# Mutational analysis of a computed minibinder against a TauD/TfdA family dioxygenase

The target was a TauD/TfdA family dioxygenase from Pseudomonadota, and the binder was a minibinder of 85 residues.

Target sequence: MTMKHSEDECSPPTVAAALATNGYVLLKEYLPSLTAVNAFNELGEIDVVDGLAPIQQLIPKNLSDAPPNTYSGNFGTGEFPLHTDLAHWARPPRYLALRCASGKADVATLLYDGQLLMNQFGIDELRKVLVQPRRPMNNGKQLLRLVERADSVGTFRIRWDSLYLRPATQSSAEVFAQMLHFTMNANSVEIILLRKGDTLLIDNWRMLHGRSSTNHNALTRHIERAYMGSIT

Starting binder sequence: MLKFKEISDDPSLTIYDVELDDKEANLGRNNDSDGTLTIVIYEDDEKVSQSSSKDKEKMAKILKKFISDDDDDDLDEILKEFLGE

Computed backbone of the complex, before any changes:
């Protein structure tokens, strides 16, 4: 540990700067003695998502134990495919934080940069792809674009979820099928949340994420999740 | 200039694309479920509003406000198409 490496040449990037550059950042053993809510509040502002607790407890479940309309109810301990969280909502949360309470070395969080999808398919083509939630929501069925401009300064938001979204037109279905094939064959970055306090921050408008298969040992894996409106 | 075009190819969901100057809208009518109508409005490619409702009068008011500021020559026909009348 020398001050020359980190302090003499440049300041290390802030968490927010690393997140903006890479779309994600992993903090090893971040404030492991704090509660999830207190640790997340040190990182930014927790986003209140209607119908969800501020901190969700993610524990793998067998198919027989899981509610049928959830990822666990559809995939159980198998791989969760690449997706963005709450993709079927009109405005998905900007950031997601995953904090390890109890980890497993053989279970990975999968990450894939949505910029690669935009490079592969073209932004103009993806903005024409219309999708809907597969199940009705409180305000009825919505028409959503896979890629949309998220603010006046040109930020784009990608939404993707093969479980909760369906294509709304035949031309959209053709692109949707190509994206499904492409994302299922993607080379993902694998992140292991192993030790208490390991914290992964994800830009949910940019990065797709998933979970590797969680064989029979995975039922003790415990991840705490919050959606974040800002990261400091 | 107002452009109005059906872009759907599924009888369960009729979808229209509307262009008016630098504004766009997608209109949706669910034909085989609860009859929910949807309007999504974009300005300069940014989504500025999204509404879904079974209330035809509410949705007609939203569409009238979007169109009637600049062009209401085709409004009655567009409303009939959108509402399924």
């Amino acid at each position: 540990m020398t001050m020359k490496h980190s302090e003499d040449e440049c300041s290390p990037p802030t968490v927010a700067a690393a997140l903006a550059t890479n779309g994600y950042v992993l903090l090893k053993e971040y404030l492991p003695s704090l509660t999830a809510v207190n640790a997340f509040n040190e990182l930014g502002e927790i986003d209140v998502v209607d119908g969800l607790a501020p901190i969700q407890q993610l524990i793998p479940k067998n198919l027989s134990d899981a509610p049928p309309n959830t990822y666990s109810g559809n995939f159980g301990t198998g791989e969760f495919p690449l997706h963005t969280d709450l993709a079927h909502w009109a405005r998905p949360p900007r950031y997601l934080a995953l904090r390890c309470a109890s980890g497993k070395a053989d279970v990975a969080t999968l990450l894939y940069d949505g910029q690669l999808l935009m490079n592969q398919f073209g932004i103009d083509e993806l903005r024409k792809v219309l999708v809907q939630p597969r199940r009705p929501m409180n305000n009825g069925k919505q028409l959503l674009r896979l890629v949309e401009r998220a603010d006046s300064v040109g930020t784009f938001r990608i939404r993707w979820d093969s479980l909760y979204l369906r294509p709304a037109t035949q031309s959209s279905a053709e692109v949707f099928a190509q994206m499904l094939h492409f994302t299922m064959n993607a080379n993902s970055v694998e992140i292991i949340l192993l030790r208490k306090g390991d914290t992964l921050l994800i830009d949910n408008w940019r990065m797709l994420h998933g979970r590797s298969s969680t064989n029979h040992n995975a039922l003790t894996r415990h991840i705490e999740r919050a959606y974040m409106g800002s990261i400091t | 200039m107002l452009k109005f075009k059906e872009i759907s190819d599924d009888p369960s969901l009729t979808i229209y694309d509307v262009e008016l100057d630098d504004k766009e809208a997608n209109l949706g009518r669910n034909n085989d479920s609860d009859g929910t109508l949807t309007i999504v409005i974009y300005e300069d490619d940014e989504k500025v509003s999204q509404s879904s409702s079974k209330d035809k009068e509410k949705m007609a008011k939203i569409l009238k406000k979007f169109i009637s500021d600049d062009d209401d020559d085709d409004l009655d026909e567009i409303l009939k198409e959108f509402l399924g009348e």

Every structure described here was modelled, and every effect on binding is a computed judgement, drawn from how a structure prediction model rated the interface; nothing was measured.

## Strands 3 and 4 and the loop that follows

The first mutant combined N26R and N30D, both on strand 3 of the binder, with D44W on strand 4. It was likely a poorer binder than the working design, which at this point was the starting sequence. Neither protein was placed reliably on the target, so no contacts could be compared at any of the three positions. The substitutions added a positive charge, a negative charge and a large aromatic ring respectively, and their separate effects could not be told apart. The starting sequence was kept.

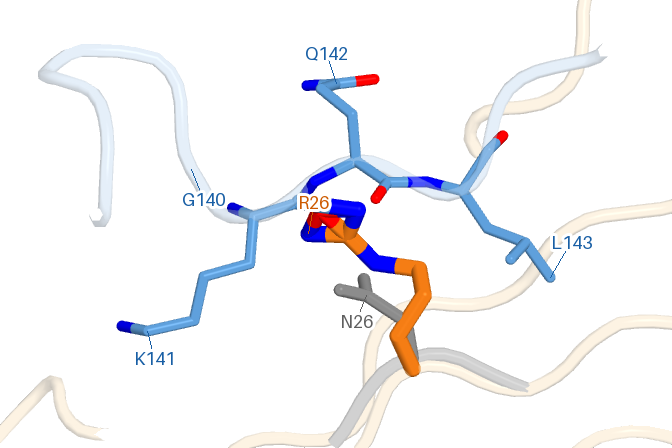
Close-up of N26R, with the old binder laid onto the new pose: the old side chain is gray, the new one orange, and the target's G140, K141, Q142 and L143 are blue. The close-ups each come from a single predicted structure, whose polar contacts are dashed; the description keeps to bonds found in a majority of the models.

The second mutant carried E24D and G28L, again on strand 3. Its predicted affinity for the target decreased. E24D kept the negative charge but shortened the side chain, whereas G28L put a bulky apolar group where there had been none. The model still gave no dependable placement before or after the change, so the contacts did not explain the result, and neither substitution could be singled out. The starting sequence was retained.

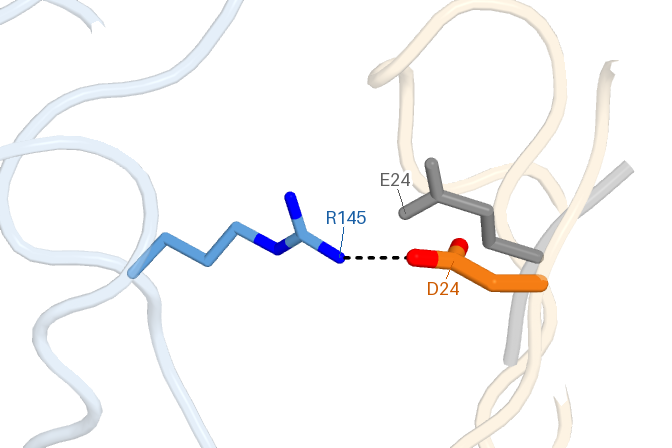
Close-up of E24D, with the target's R145 drawn.

The third mutant joined E46I, in the loop after strand 4, with Q50S on strand 5 and K65E on helix 1. With these swapped in, the binder ended up a weaker one by prediction. E46I removed a negative charge, Q50S shortened a polar side chain, and K65E reversed a charge. Once more there was no trustworthy pose on either side of the comparison, so the cause remained open and the starting sequence stood.

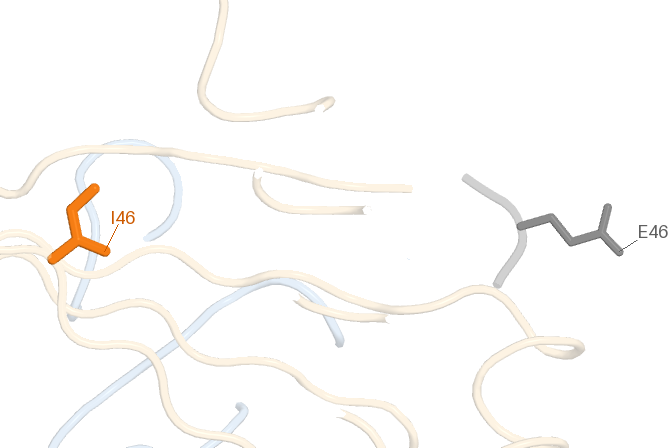
Close-up of E46I, with the old binder laid onto the new pose; no target residue lies close enough to be drawn.

## Position 50 on strand 5

The next mutant held a single substitution, Q50R, on strand 5. Its effect on binding was predicted to be favorable, and it became the working design. Q50 had belonged to a binder without a reliable pose; with R50 the model settled on one. There R50 formed a salt bridge with the target's E148, hydrogen-bonded to the backbone of L143 and lay against A90. It also sat near R159, a like charge that would be expected to repel it. The likely reason for the gain is that a positive side chain suits the acidic E148, which the neutral Q50 could not match in charge.

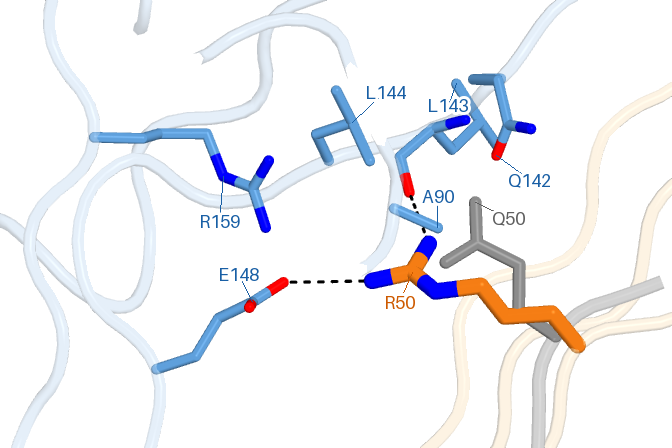
Close-up of Q50R, with the target's A90, Q142, L143, L144, E148 and R159 drawn.

## Strand 2 and its neighbors

Three apolar positions were then altered together: L13F and I15V on strand 2, and V40L on strand 4. The mutant was predicted to engage the target less tightly than the working design did. In the working design, L13 rested on the target's K141, I15 was packed against L143 and A168, and V40 made only slight contact with L143. The mutant had no dependable pose, so all of these contacts were lost from view. All three substitutions exchanged one apolar side chain for another, which suggests that size or shape mattered, but the set did not show at which position. It was not carried forward.

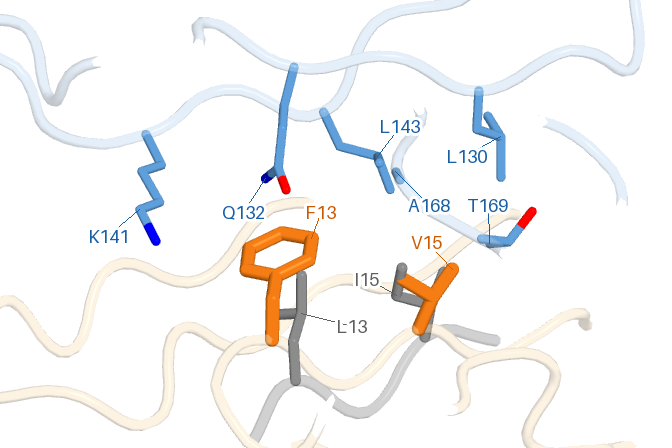
Close-up of I15V and L13F, with the target's L130, Q132, K141, L143, A168 and T169 drawn.

L13Q, on strand 2, was tested alone. The conclusion for this substitution was that predicted binding improved, and it was carried forward. L13 had only packed against the target's K141. Q13 kept that packing and added hydrogen bonds to Q132 and to the backbone of K141. Nearby, the binder's S12 gained a hydrogen bond to K141, while T38 lost its own to that residue's backbone. The gain probably reflects polarity: an amide side chain can hydrogen-bond with this polar stretch of the target, and leucine cannot.

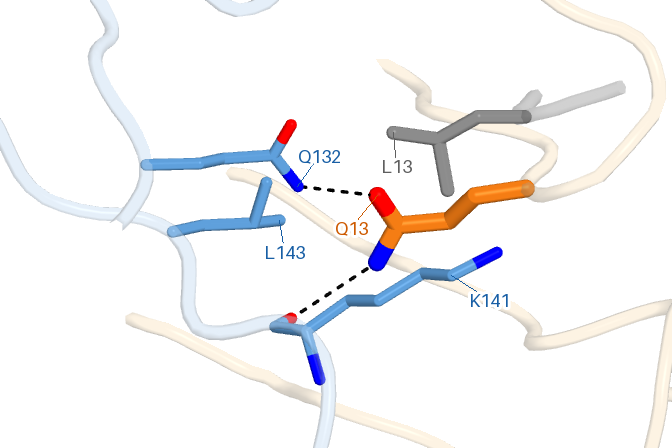
Close-up of L13Q, with the target's Q132, K141 and L143 drawn.

D69E fell in a loop of the binder, outside the strands. This mutant was likely on par with the working design. Neither D69 nor E69 held any lasting contact with the target, and the substitution preserved the negative charge, so a neutral result is what one would expect. The working design was left unchanged, with D69 in place.

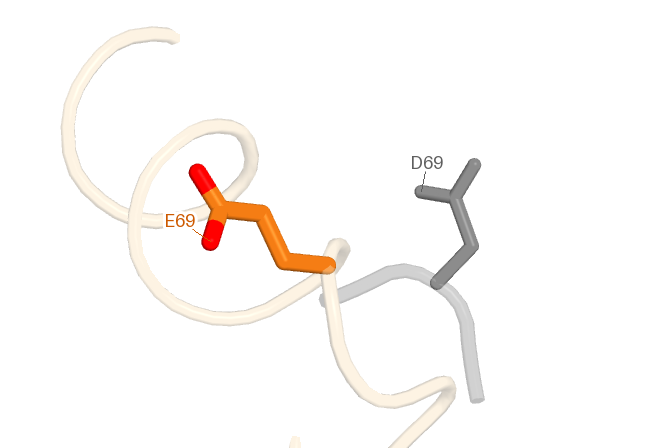
Close-up of D69E, with the old binder laid onto the new pose; no target residue lies close enough to be drawn.

## Strands 3 and 4 facing R145

The following mutant paired E24F on strand 3 with Y42Q on strand 4. Its affinity for the target was predicted to have decreased by a large margin. Both original residues had met the target's R145: E24 through a salt bridge, Y42 through a hydrogen bond and by packing against it. With F24 and Q42 the model no longer gave a reliable pose. E24F removed the negative charge opposite an arginine, a plausible cause, although the pair did not reveal how much Y42Q contributed. The mutant was set aside.

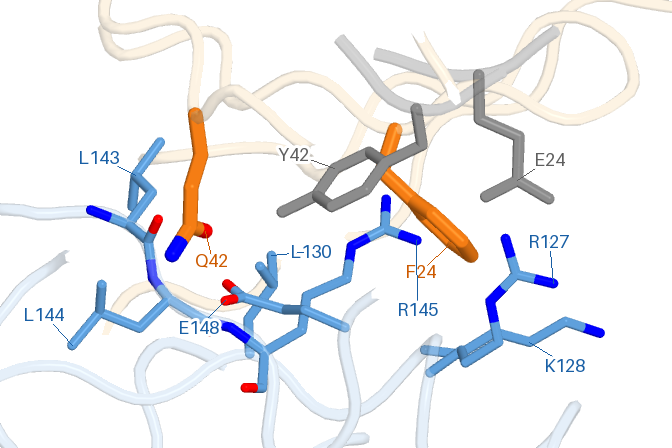
Close-up of Y42Q and E24F, with the variant laid onto the earlier design's pose and the target's R127, K128, L130, L143, L144, R145 and E148 drawn.

A triple mutant then brought together I15V on strand 2 with V40A and Y42A on strand 4. With all three swapped in, the binder became a far weaker one by prediction. Beforehand, I15 had packed against the target's L143, V40 had only grazed that residue, and Y42 had both hydrogen-bonded to R145 and lain against it. Afterward the pose was no longer dependable. Every substitution reduced the size of a side chain, and Y42A also removed an aromatic ring and its hydroxyl, so lost contact surface is a reasonable inference. The share due to each position stayed unknown, and the working design was kept.

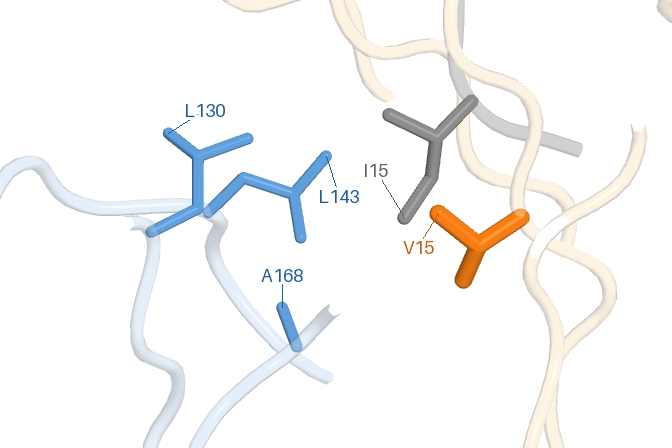
Close-up of I15V, with the target's L130, L143 and A168 drawn.

## Strand 4 against K141 and L143

T38I on strand 4, D45G in the loop after it and S51A on strand 5 were introduced together. Their combined effect on binding was predicted to be strongly favorable, and all three entered the working design. T38 had made only slight contact with the target's K141, whereas I38 packed against both K141 and L143. G45, like D45 before it, stayed at the margin of the interface, and position 51 held no steady contact in either version. Elsewhere, I15 now packed on A168, N30 hydrogen-bonded to the backbone of G140, and E46 packed on D151. In exchange, S12 and Q13 lost their contacts with K141. The larger apolar side chain at position 38 probably helped, but the three substitutions were never separated.

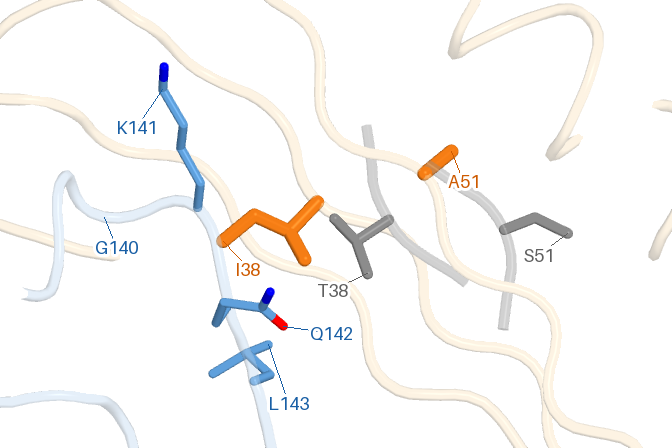
Close-up of T38I and S51A, with the target's G140, K141, Q142 and L143 drawn.

## Acidic residues facing the arginines

E24M placed a neutral side chain at position 24 on strand 3. The mutant was predicted to engage the target far less tightly than the working design did. E24 had formed salt bridges with two target residues, R127 and R145; with M24 no reliable pose remained. Methionine is of similar length but carries no charge, so the loss is best attributed to the missing negative charge, which would also fit the earlier mutant containing E24F. E24 was retained.

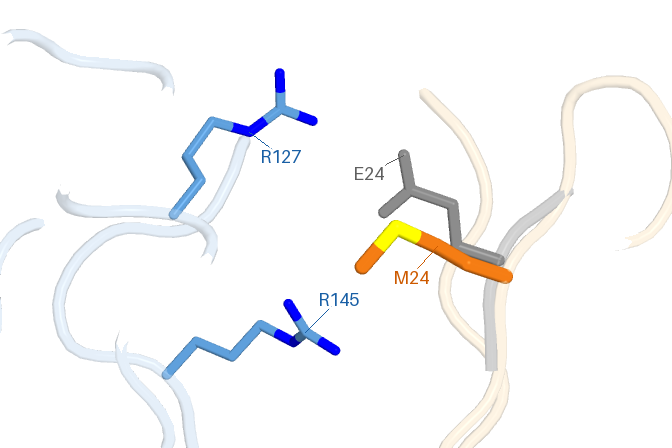
Close-up of E24M, with the target's R127 and R145 drawn.

E46R reversed the charge at position 46, in the loop after strand 4. For this substitution, predicted binding deteriorated markedly. E46 had packed on the target's A150 and D151 and hydrogen-bonded to the backbone of S152. R46 still packed on D151 and now also lay against R149, and the binder's backbone at D44 and G45 gained hydrogen bonds with R149. However, R50 lost its salt bridge with E148, its hydrogen bond to the backbone of L143 and its packing on A90, while the binder's K47 came near R159. A second positive charge beside R149 was probably unwelcome. The working design kept E46.

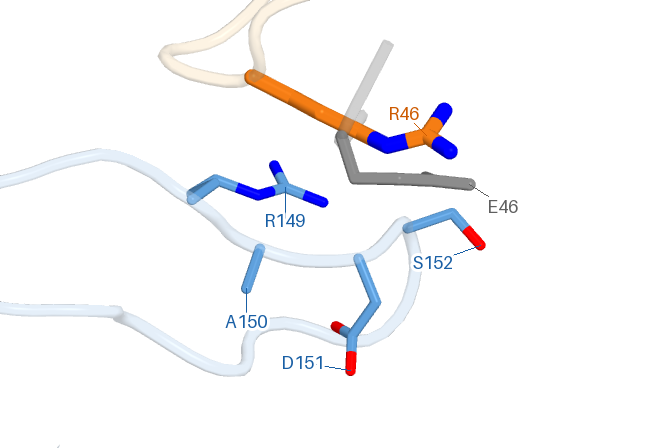
Close-up of E46R, with the target's R149, A150, D151 and S152 drawn.

## Strand 1 and the end of strand 3

S8G on strand 1 was combined with N30T on strand 3. The resulting mutant was likely a better binder than the working design, and it took that role. N30 had hydrogen-bonded to the backbone of the target's G140; T30 gave up that bond and packed on K141 instead. G8 came into slight contact with T169, where S8 had held nothing steady. Q13 gained a hydrogen bond to the backbone of A168, I15 packed on T169, and R50 added a hydrogen bond to Q142, while D9 lost its contacts with Q170. The new contacts may together outweigh those lost, but the two substitutions could not be credited separately.

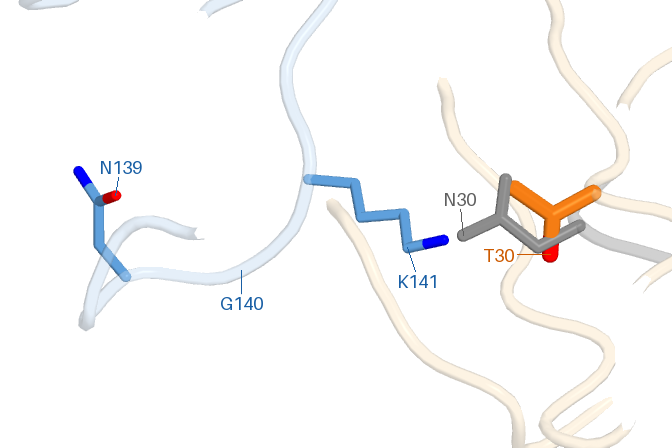
Close-up of N30T, with the target's N139, G140 and K141 drawn.

D10T on strand 1 was next joined with M59Q on helix 1. The affinity of this mutant was predicted to have decreased greatly. Neither D10 nor M59 had kept any lasting contact with the target, yet the pose ceased to be reliable. The contacts therefore did not explain the loss, and the pair left its source open. Neither substitution was kept.

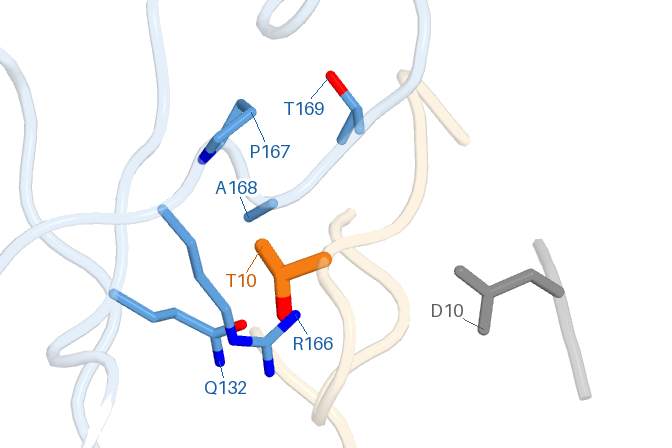
Close-up of D10T, with the variant laid onto the earlier design's pose and the target's Q132, R166, P167, A168 and T169 drawn.

D10T was then examined alone. With it swapped in, the binder again ended up far weaker by prediction, so this substitution was damaging without M59Q. Position 10 touched nothing steadily before or after; the only recorded change was that R50 lost its hydrogen bond to the target's Q142. That seems too little to account for so large an effect, and the cause remained unexplained. D10 stayed.

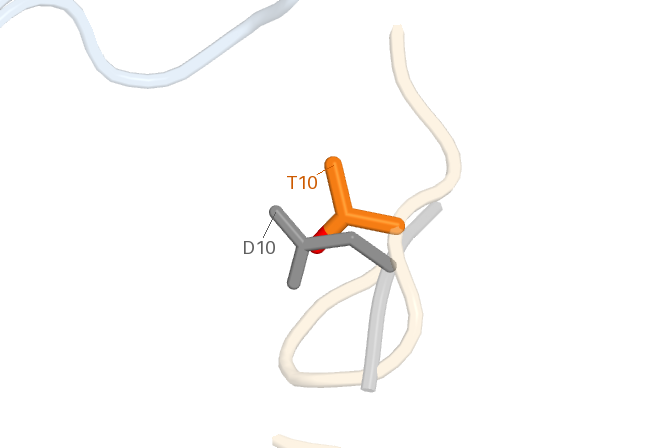
Close-up of D10T on its own; no target residue lies close enough to be drawn.

## The loop at position 46 and the start of strand 5

E46I, first seen in a triple mutant, was now made singly in the loop after strand 4. Its effect on binding was predicted to be severely detrimental. E46 had packed on the target's R149, A150 and D151 and hydrogen-bonded to the backbone of S152; with I46 there was no dependable pose. Isoleucine offers neither the negative charge suited to R149 nor a side chain able to hydrogen-bond, which probably explains the loss. E46 was kept.

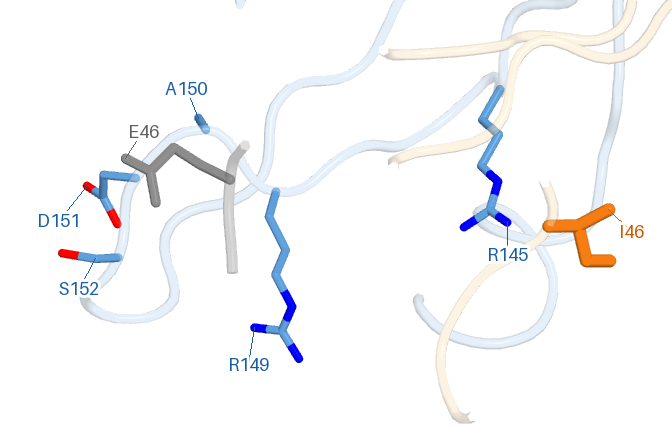
Close-up of E46I, with the variant laid onto the earlier design's pose and the target's R145, R149, A150, D151 and S152 drawn.

D32E and D34N, in the loop between strands 3 and 4, were combined with K47N at the start of strand 5. The mutant was predicted to engage the target as tightly as the working design did. Positions 32 and 34 held no steady contact in either version, and N47 made only slight contact with the target's E148 and R149. D9 packed on Q170 again, and the backbone of D44 and G45 gained hydrogen bonds with R149, while Q13, I15 and E46 each lost one contact. These exchanges appear to have balanced. The three substitutions were not adopted.

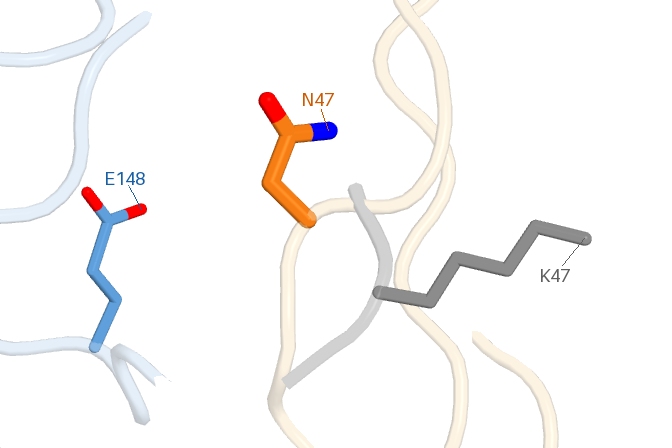
Close-up of K47N, with the old binder laid onto the new pose and the target's E148 drawn.

The overall best was therefore the mutant that introduced S8G and N30T, which also carried Q50R, L13Q, T38I, D45G and S51A. It was predicted to be a far better binder than the starting sequence, with a confident modelled interface.

Final binder sequence: MLKFKEIGDDPSQTIYDVELDDKEANLGRTNDSDGTLIIVIYEDGEKVSRASSKDKEKMAKILKKFISDDDDDDLDEILKEFLGE

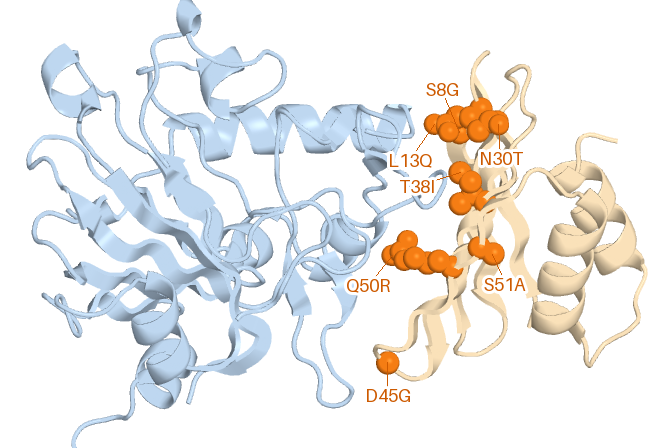
The whole final complex, with the target pale blue, the binder pale orange, and the side chains that differ from the start shown as orange spheres.

## What this target wants from a binder

The predictions favor charges that complement the target's own. Position 50 called for a positive side chain: R50 met E148 and also reached L143, Q142 and A90. Position 24 called for a negative one facing R127 and R145, since methionine alone was strongly unfavorable; whether aspartate would serve stayed open, because it was tried only beside G28L. Position 46 favored glutamate near R149 and S152, and both arginine and isoleucine were poor there.

Between these charged points, the predictions favor a polar Q13, able to hydrogen-bond to Q132 and the backbone of A168. They also favor apolar contact from I38 with K141 and L143, and from I15 with L143, A168 and T169, though the evidence at both positions came from combined substitutions. The same doubt applies to T30, which packed on K141, and to Y42, which packed on R145. N26, T36 and S52 completed the final interface, but only N26 was varied, and never alone.

What the predictions advise against is neutralizing E24, or neutralizing or reversing E46. D10 is also best left alone, although no contact explains why. Changes at positions 32, 34, 47 and 69 appeared to matter little in the forms tried.